# Designing an antibody Fv against a Streptomyces ArsR/SmtB regulator

The site on this target, a Streptomyces metalloregulator of the ArsR/SmtB transcription factor family, mixes acidic, basic and nonpolar groups across helices, strands and loops. A binder has to cover the nonpolar surface without burying charges or polar groups that lack a partner. All structures and binding outcomes here are predictions from computer-generated interfaces, not measurements.

Target sequence: MATFFRALADPTRLKLLEFILGGERTTAECVTHAQISQPRVSVHLSCLTDCGYVTARRDGRRLLYSVGDPRVADLVLLARALAADNATLTCCPRIDPASPQGDDSR

Starting Fv: VH: QVQLVQSGAEVKKPGSSVKVSCKASGGTLEYYTVSWVRQAPGQGLEWMGGITGSNGKTNYAQKFQGRVTITADESSAYMELSSLRSEDTAVYYCATGLWIHGRPYMFYWGQGTLVTVSS VL: DIQMTQSPSTLSASVGDRVTITCRASQNIDDDVAWYQQKPGKAPNLLIYKADTLHTGVPSRFSGSGSGTEFTLTISSLQPDDLATYYCQQVYDPYTFGQGTKVEVK

Modelled complex:
Amino acid sequence: MATFFRALADPTRLKLLEFILGGERTTAECVTHAQISQPRVSVHLSCLTDCGYVTARRDGRRLLYSVGDPRVADLVLLARALAADNATLTCCPRIDPASPQGDDSR
Amino acid sequence: QVQLVQSGAEVKKPGSSVKVSCKASGGTLEYYTVSWVRQAPGQGLEWMGGITGSNGKTNYAQKFQGRVTITADESSAYMELSSLRSEDTAVYYCATGLWIHGRPYMFYWGQGTLVTVSS
Amino acid sequence: DIQMTQSPSTLSASVGDRVTITCRASQNIDDDVAWYQQKPGKAPNLLIYKADTLHTGVPSRFSGSGSGTEFTLTISSLQPDDLATYYCQQVYDPYTFGQGTKVEVK
């Protein structure tokens, strides 16, 4: 359970997942959207794929990413609705007192 | 579960335009495809077009090309139909599409908006 | 546009009957088919996507099958609550609906 949610705790990885919810995306489109290097995007996409959040299919020379389970969309949208309704869920100094994300080397 | 709320019923004269809105309750449409589907009284469903929220790309049914304009912002989508005729009297639905294995299935539907076109 | 020809147009059956509705595509559309239920005065509800995948919360008496050009929706044991009009939809290349099948419960 915790590892499953940790896959979504990275802000870039969550941004990519939300982008893919809206359509079938190429790696190049994901690079443009995330505005980071392609090797970094590829690592995030591999993580999302390995965790089952997205699937990939080959279309000639490119990979196309999409969601294979609509419950992934339900999960993300429920989390956004909950966070929007309750500001205390997004401001927790005990989880991340120095950084917005809990991935700062500790 | 997304809830879609549409604008209220409208009565229009032939030759005018109508703009129907569709708002996501407590959320964003940015990551969805939003489709517009109409149903004339006693008739079946007819897909009119859609928009992908993240890039604003639109796709229109050929029957409506040139008369329909679909737009969106972060929380709402809009469908405008111009040069109205009595045959355009229908209930107009918005529906969100999720891209499942590369296809935009319509999982969530608004309540519908009745547009009546009469002299 | 890809045409979806749905049959029958109207169907009357008793509670407990097995009901089958057929949809034929004018070309191969793989399994890119959805089925919807619409009760009078209400918006459509998704029953099945990708030809045979039951949407969350849909009763198990509903099932879908087919690929290529021929698709079926089956209600294994008709219930009074199943009084509705049923539509198939292709989502292969711009999205078209069948004409609908009105199911009446005797």

Numbering is sequential along each chain. Binder residues are labelled heavy or light, and all others belong to the target. Each mutant is made from, and compared with, the best design so far, called the template.

## 1. Heavy L98Q and I100L

By the model's reckoning, the heavy L98Q and I100L mutant is a stronger binder than the starting Fv, whose placement on the target is uncertain. In CDR-H3, heavy Q98 now touches P70 and hydrogen-bonds to its backbone, which leucine's side chain cannot do. Heavy L100 lies along V67 to P70. Either mutation or both could be responsible, and the pair becomes the template.

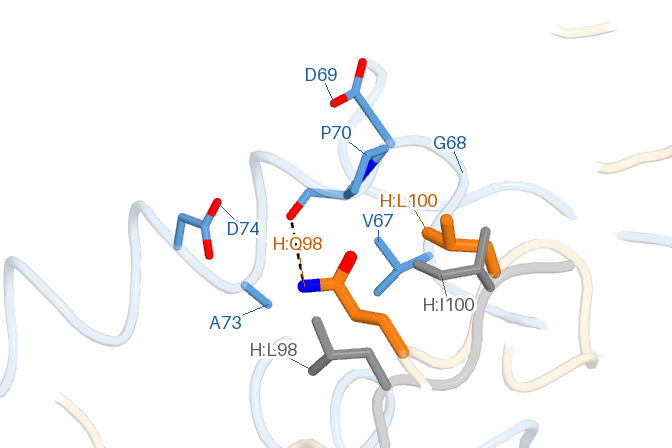
Heavy L98Q and I100L beside V67 to P70, A73 and D74, with old side chains gray, new ones orange and target residues blue. In every panel, a dashed line is a polar contact in that particular model; the discussion ignores those that don't recur across predictions.

## 2. Heavy Y108F

Heavy Y108F has a far lower predicted affinity than the template. This CDR-H3 tyrosine hydrogen-bonds to D74, and the mutant cannot be placed reliably. Phenylalanine keeps the ring but lacks the hydroxyl, which probably matters beside a carboxylate. The tyrosine stays.

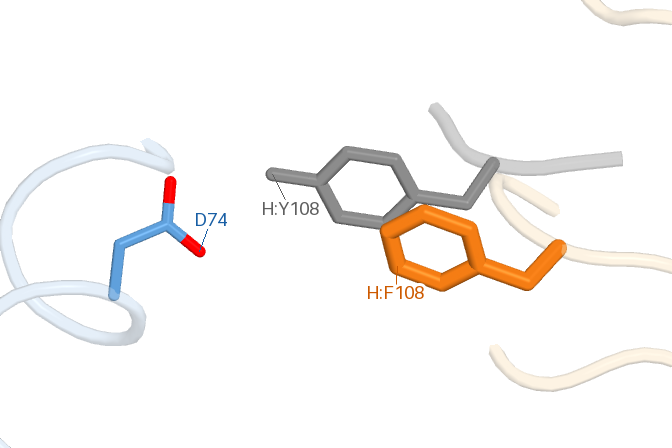
Heavy Y108F and the target's D74.

## 3. Heavy E30D

Following heavy E30D, the modelled complex shows impaired binding. In the template, this CDR-H1 glutamate forms a salt bridge with R80, whereas the mutant has no dependable pose. Aspartate keeps the charge but is one carbon shorter, so it may fall short of the arginine. Glutamate is retained.

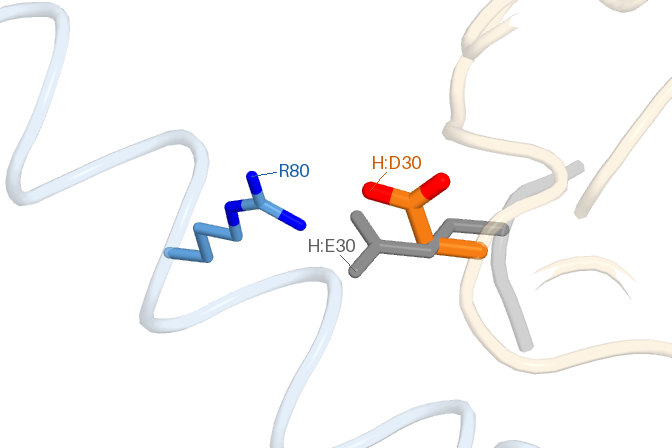
Heavy E30D and the target's R80.

## 4. Heavy G102Y

Heavy G102Y sends predicted binding sharply downward. The CDR-H3 glycine hydrogen-bonds to S66 through its backbone, and with tyrosine the binding mode becomes unclear. A large ring may crowd this close approach or disfavor a loop shape that glycine allows. The template is unchanged.

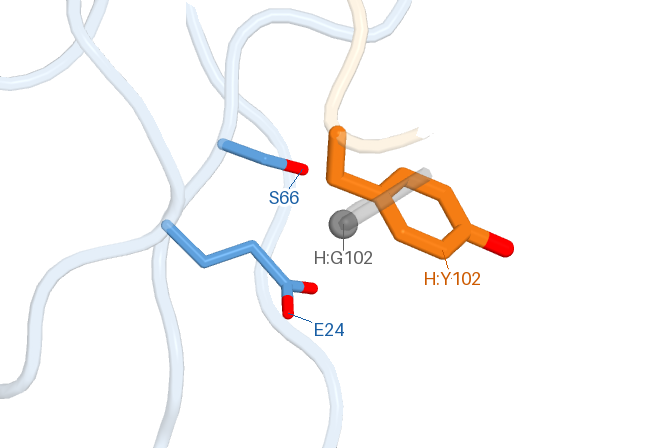
Heavy G102Y near E24 and S66.

## 5. Heavy Y32M and light Y49F

The computed verdict on heavy Y32M with light Y49F is strongly unfavorable. Heavy Y32, in CDR-H1, rests against A73 and L77 and hydrogen-bonds to D74, while framework residue light Y49 only grazes G68 and P70. The mutant has no trustworthy placement. Losing the ring and hydroxyl of heavy Y32 is a plausible cause, but the two mutations cannot be separated. Neither is kept.

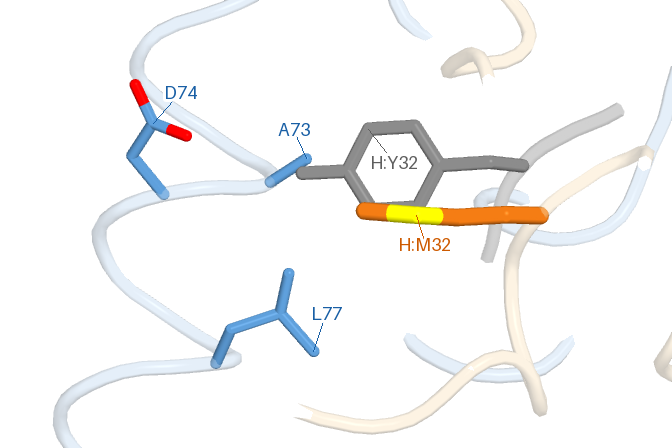
Heavy Y32M beside A73, D74 and L77.

## 6. Light H55F

The complex bearing light H55F is predicted to be much tighter than the template's. The CDR-L2 histidine makes no consistent contact, whereas phenylalanine sits against P70, and light Y49 now settles there too. Aromatic rings pair well with proline, which probably explains the gain.

Heavy Q98 switches its hydrogen bond from the backbone of P70 to that of L21. Bonds from heavy Y32 to D74 and from heavy S54 to the G22 backbone disappear, so neither seems essential. This mutant becomes the template.

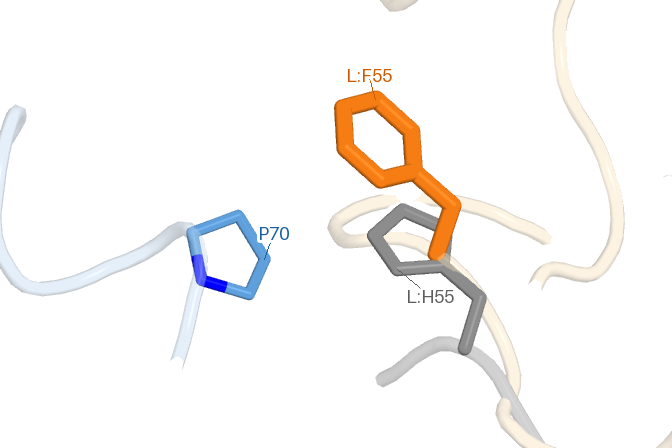
Light H55F and the target's P70.

## 7. Heavy Q98I

The model makes heavy Q98I a much weaker binder than the template. Glutamine bonds to the L21 backbone and contacts V67, while isoleucine leaves the pose unresolved. The starting Fv, with leucine here, is also hard to place, suggesting that this position needs a polar group able to meet the target's backbone. Glutamine stays.

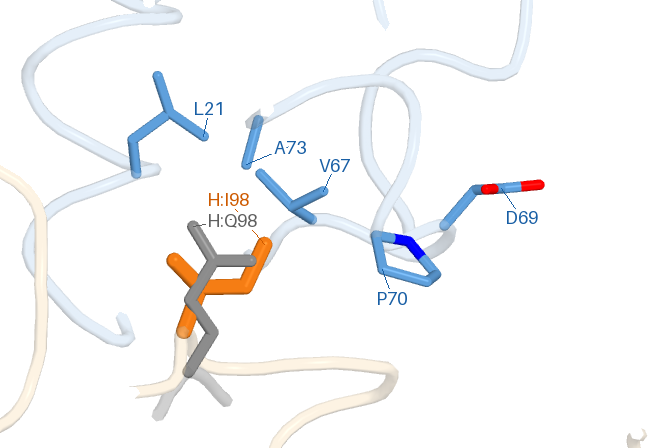
Heavy Q98I among L21, V67, D69, P70 and A73.

## 8. Heavy G53P

Predicted affinity is higher with heavy G53P than with the template. The CDR-H2 glycine just brushes G22, the proline has no lasting target contact, and heavy L100 loses touch with D69. These contacts do not explain the gain, although proline may stiffen the loop in a useful shape. The mutation is carried forward.

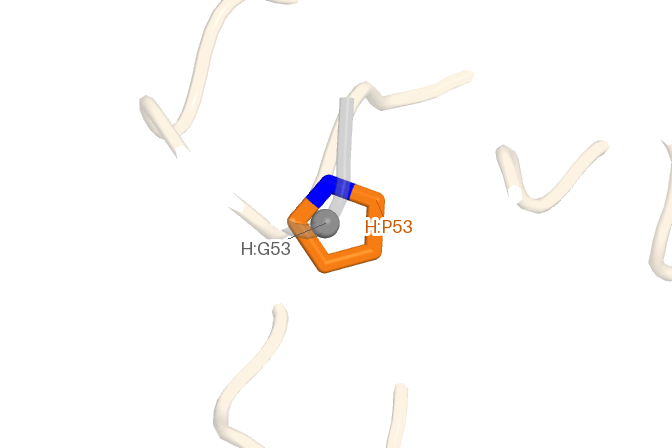
Heavy G53P, with no target residue close enough to be drawn.

## 9. Heavy W99V and light Y49M

After heavy W99V and light Y49M, modelled binding is severely impaired. In CDR-H3, the tryptophan covers G23 and E24, whereas valine contacts E24 and S66; both keep a backbone hydrogen bond with V67. Light M49 still meets P70. Heavy H101, however, loses its backbone bond with V67 and both its bond and its packing with G68. The loop seems to sit less well, though either mutation could be the cause. Both are dropped.

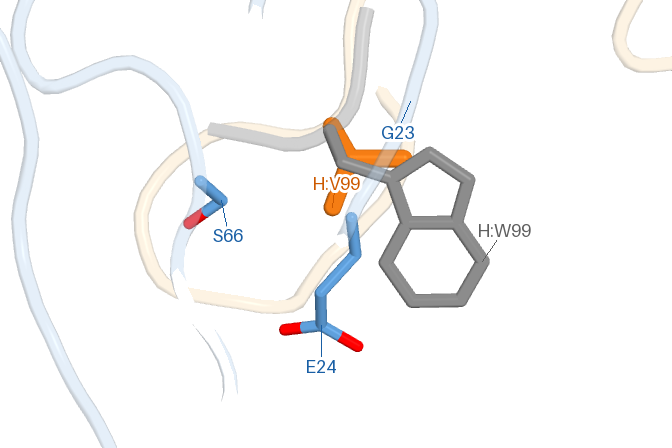
Heavy W99V beside G23, E24 and S66.

## 10. Heavy Y31S and H101S

With heavy Y31S and H101S, predicted binding falls steeply. Heavy Y31, in CDR-H1, nestles among E18, L21, V76, L77 and R80 and hydrogen-bonds to E18 and R80. Heavy H101 lies against T55 and G68 and hydrogen-bonds along S66 to G68. The mutant cannot be positioned with confidence. Serine is probably too small to replace these rings, but the share of each mutation is unknown. The template stands.

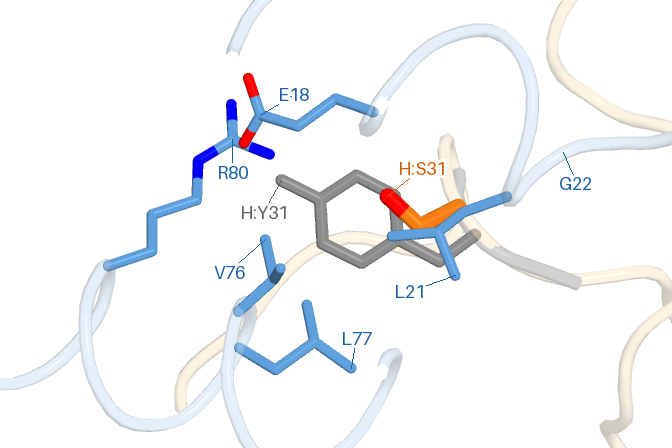
Heavy Y31S among E18, L21, G22, V76, L77 and R80.

## 11. Heavy E30N and L100I

Heavy E30N with L100I is evaluated as highly unfavorable for predicted binding. Heavy E30 has no salt bridge in this template and only skims G22, as does the asparagine. Heavy I100 touches V67 and P70, like the leucine. Nearby, heavy Q98 loses contact with V67 and heavy H101 with G68, although heavy Y108 regains its bond to D74. Isoleucine's branch next to the backbone may disturb CDR-H3, but the lost charge could also matter. Neither mutation is adopted.

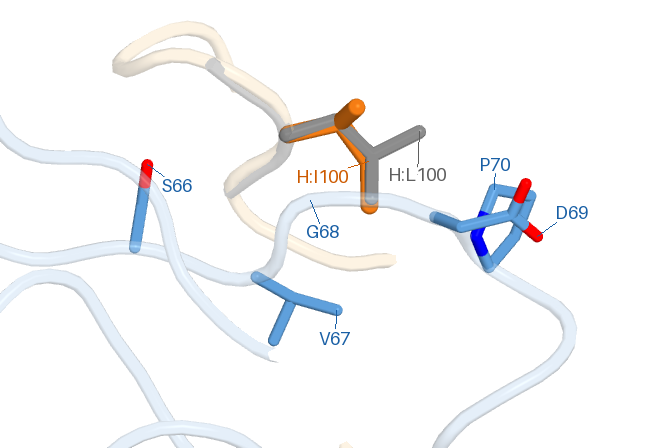
Heavy L100I along S66 to P70.

## 12. Heavy T33V and L100I

The complex with heavy T33V and L100I is expected to be much looser than the template's. In CDR-H1, valine loses the threonine's marginal contact with G22. Heavy I100 adds D69 to its contacts with V67 and P70, and heavy S54 regains its bond to G22. However, heavy Q98 loses both L21 and V67, and light F55 leaves P70. Isoleucine again accompanies a displaced heavy Q98, which casts suspicion on it without isolating it. Both mutations are discarded.

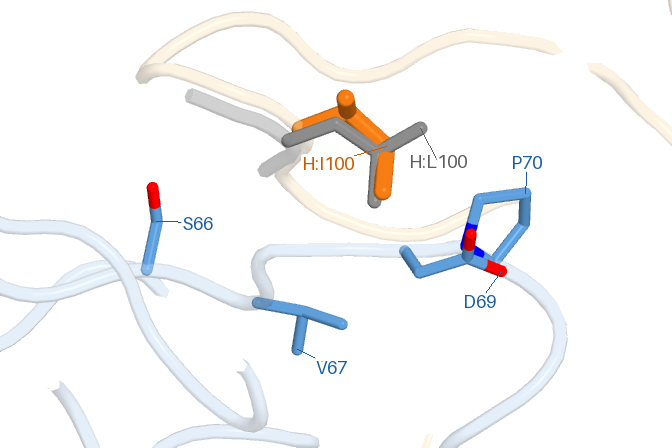
Heavy L100I beside S66, V67, D69 and P70.

## 13. Heavy Q98I and W99Y

In the model, the heavy Q98I and W99Y mutant binds far more weakly than the template. The original pair engages L21, G23, E24 and V67, while the mutant has no well-defined pose. Heavy Q98I alone is very damaging in mutant 7, so this result says little about tyrosine at heavy 99. The template is kept.

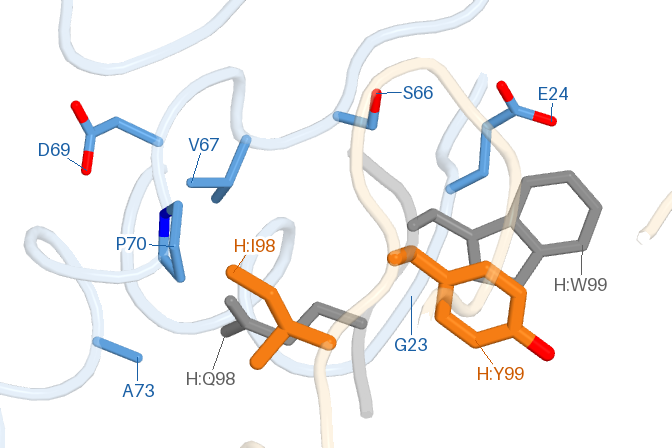
Heavy Q98I and W99Y near G23, E24, S66, V67, D69, P70 and A73.

## 14. Heavy L100G

Computed affinity is far lower for heavy L100G than for the template. Leucine spans V67 and P70, and without it the placement becomes uncertain. Glycine removes that nonpolar cover and adds flexibility, either of which could unsettle CDR-H3. Leucine remains.

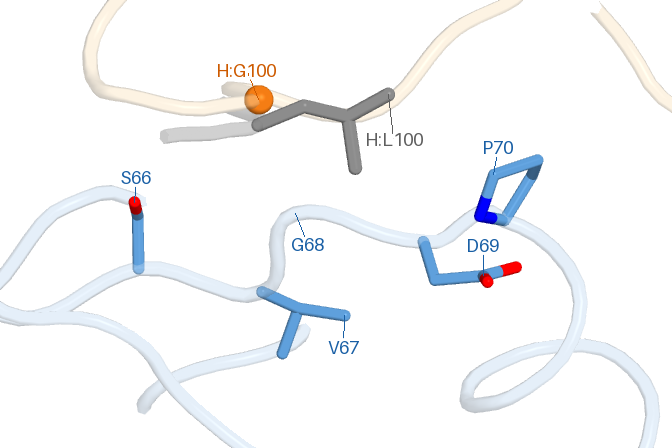
Heavy L100G along S66 to P70.

## 15. Heavy W99I and light F55G

Following heavy W99I and light F55G, the complex shows greatly reduced predicted binding. Heavy I99 keeps G23 but loses E24 and the backbone bond with V67, and light G55 no longer reaches P70. Heavy Q98 leaves L21 and V67 to bond to the P70 backbone again, heavy L100 picks up D69, and heavy H101 loses T55. Removing two aromatic rings appears to shift the interface, though their effects cannot be told apart. Neither mutation is kept.

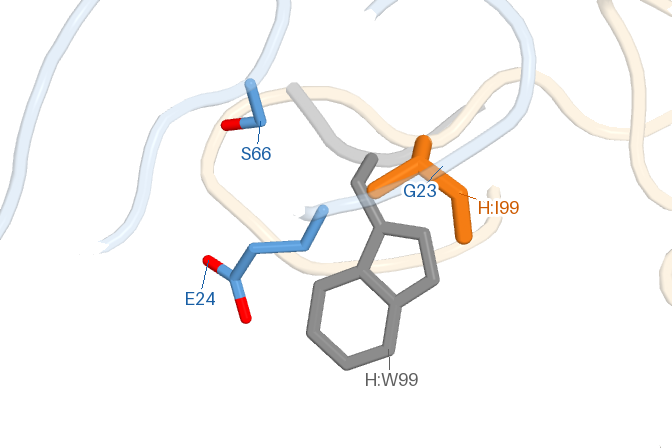
Heavy W99I beside G23, E24 and S66.

## The best design

Mutant 8, carrying heavy G53P, L98Q and I100L and light H55F, is best overall. Its interface is modelled with confidence, and it is predicted to bind far better than the starting Fv.

Final Fv: VH: QVQLVQSGAEVKKPGSSVKVSCKASGGTLEYYTVSWVRQAPGQGLEWMGGITPSNGKTNYAQKFQGRVTITADESSAYMELSSLRSEDTAVYYCATGQWLHGRPYMFYWGQGTLVTVSS VL: DIQMTQSPSTLSASVGDRVTITCRASQNIDDDVAWYQQKPGKAPNLLIYKADTLFTGVPSRFSGSGSGTEFTLTISSLQPDDLATYYCQQVYDPYTFGQGTKVEVK

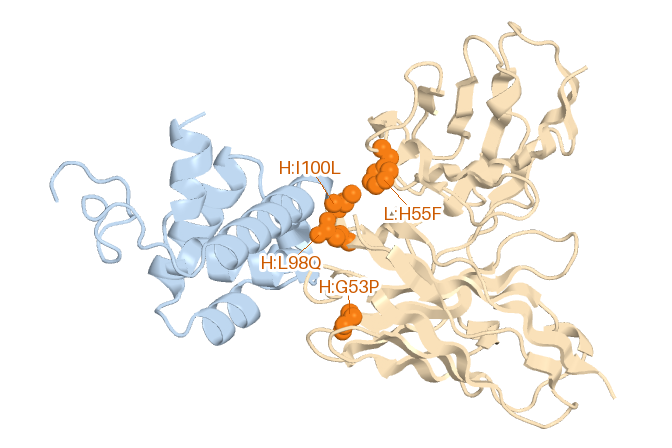
The final complex, with the target pale blue, the binder pale orange and side chains that differ from the start as orange spheres.

## What this target wants

The predictions favor nonpolar cover around P70, supplied by light F55, light Y49, heavy L100 and heavy F107. They also favor a CDR-H3 that hydrogen-bonds along S66 to G68 through heavy W99, H101 and G102, with glutamine at heavy 98 reaching the L21 backbone. On the helices, heavy Y31 offers a ring for L21, V76 and L77 and a hydroxyl for E18 and R80, while heavy Y32 covers A73 and L77. In CDR-H2, heavy S54 bonds to R25, and proline is preferred at heavy 53 despite making no stable contact.

Single mutations argue against isoleucine at heavy 98, glycine at heavy 100 and tyrosine at heavy 102. On an early template they also disfavor heavy E30D and Y108F, although the polar contacts of those residues are absent from the final model. The case against isoleucine at heavy 100, and against shrinking heavy Y31, Y32, W99 or H101, rests only on double mutants. Heavy R103 sits near the like-charged R57, a possible repulsion that remains untested.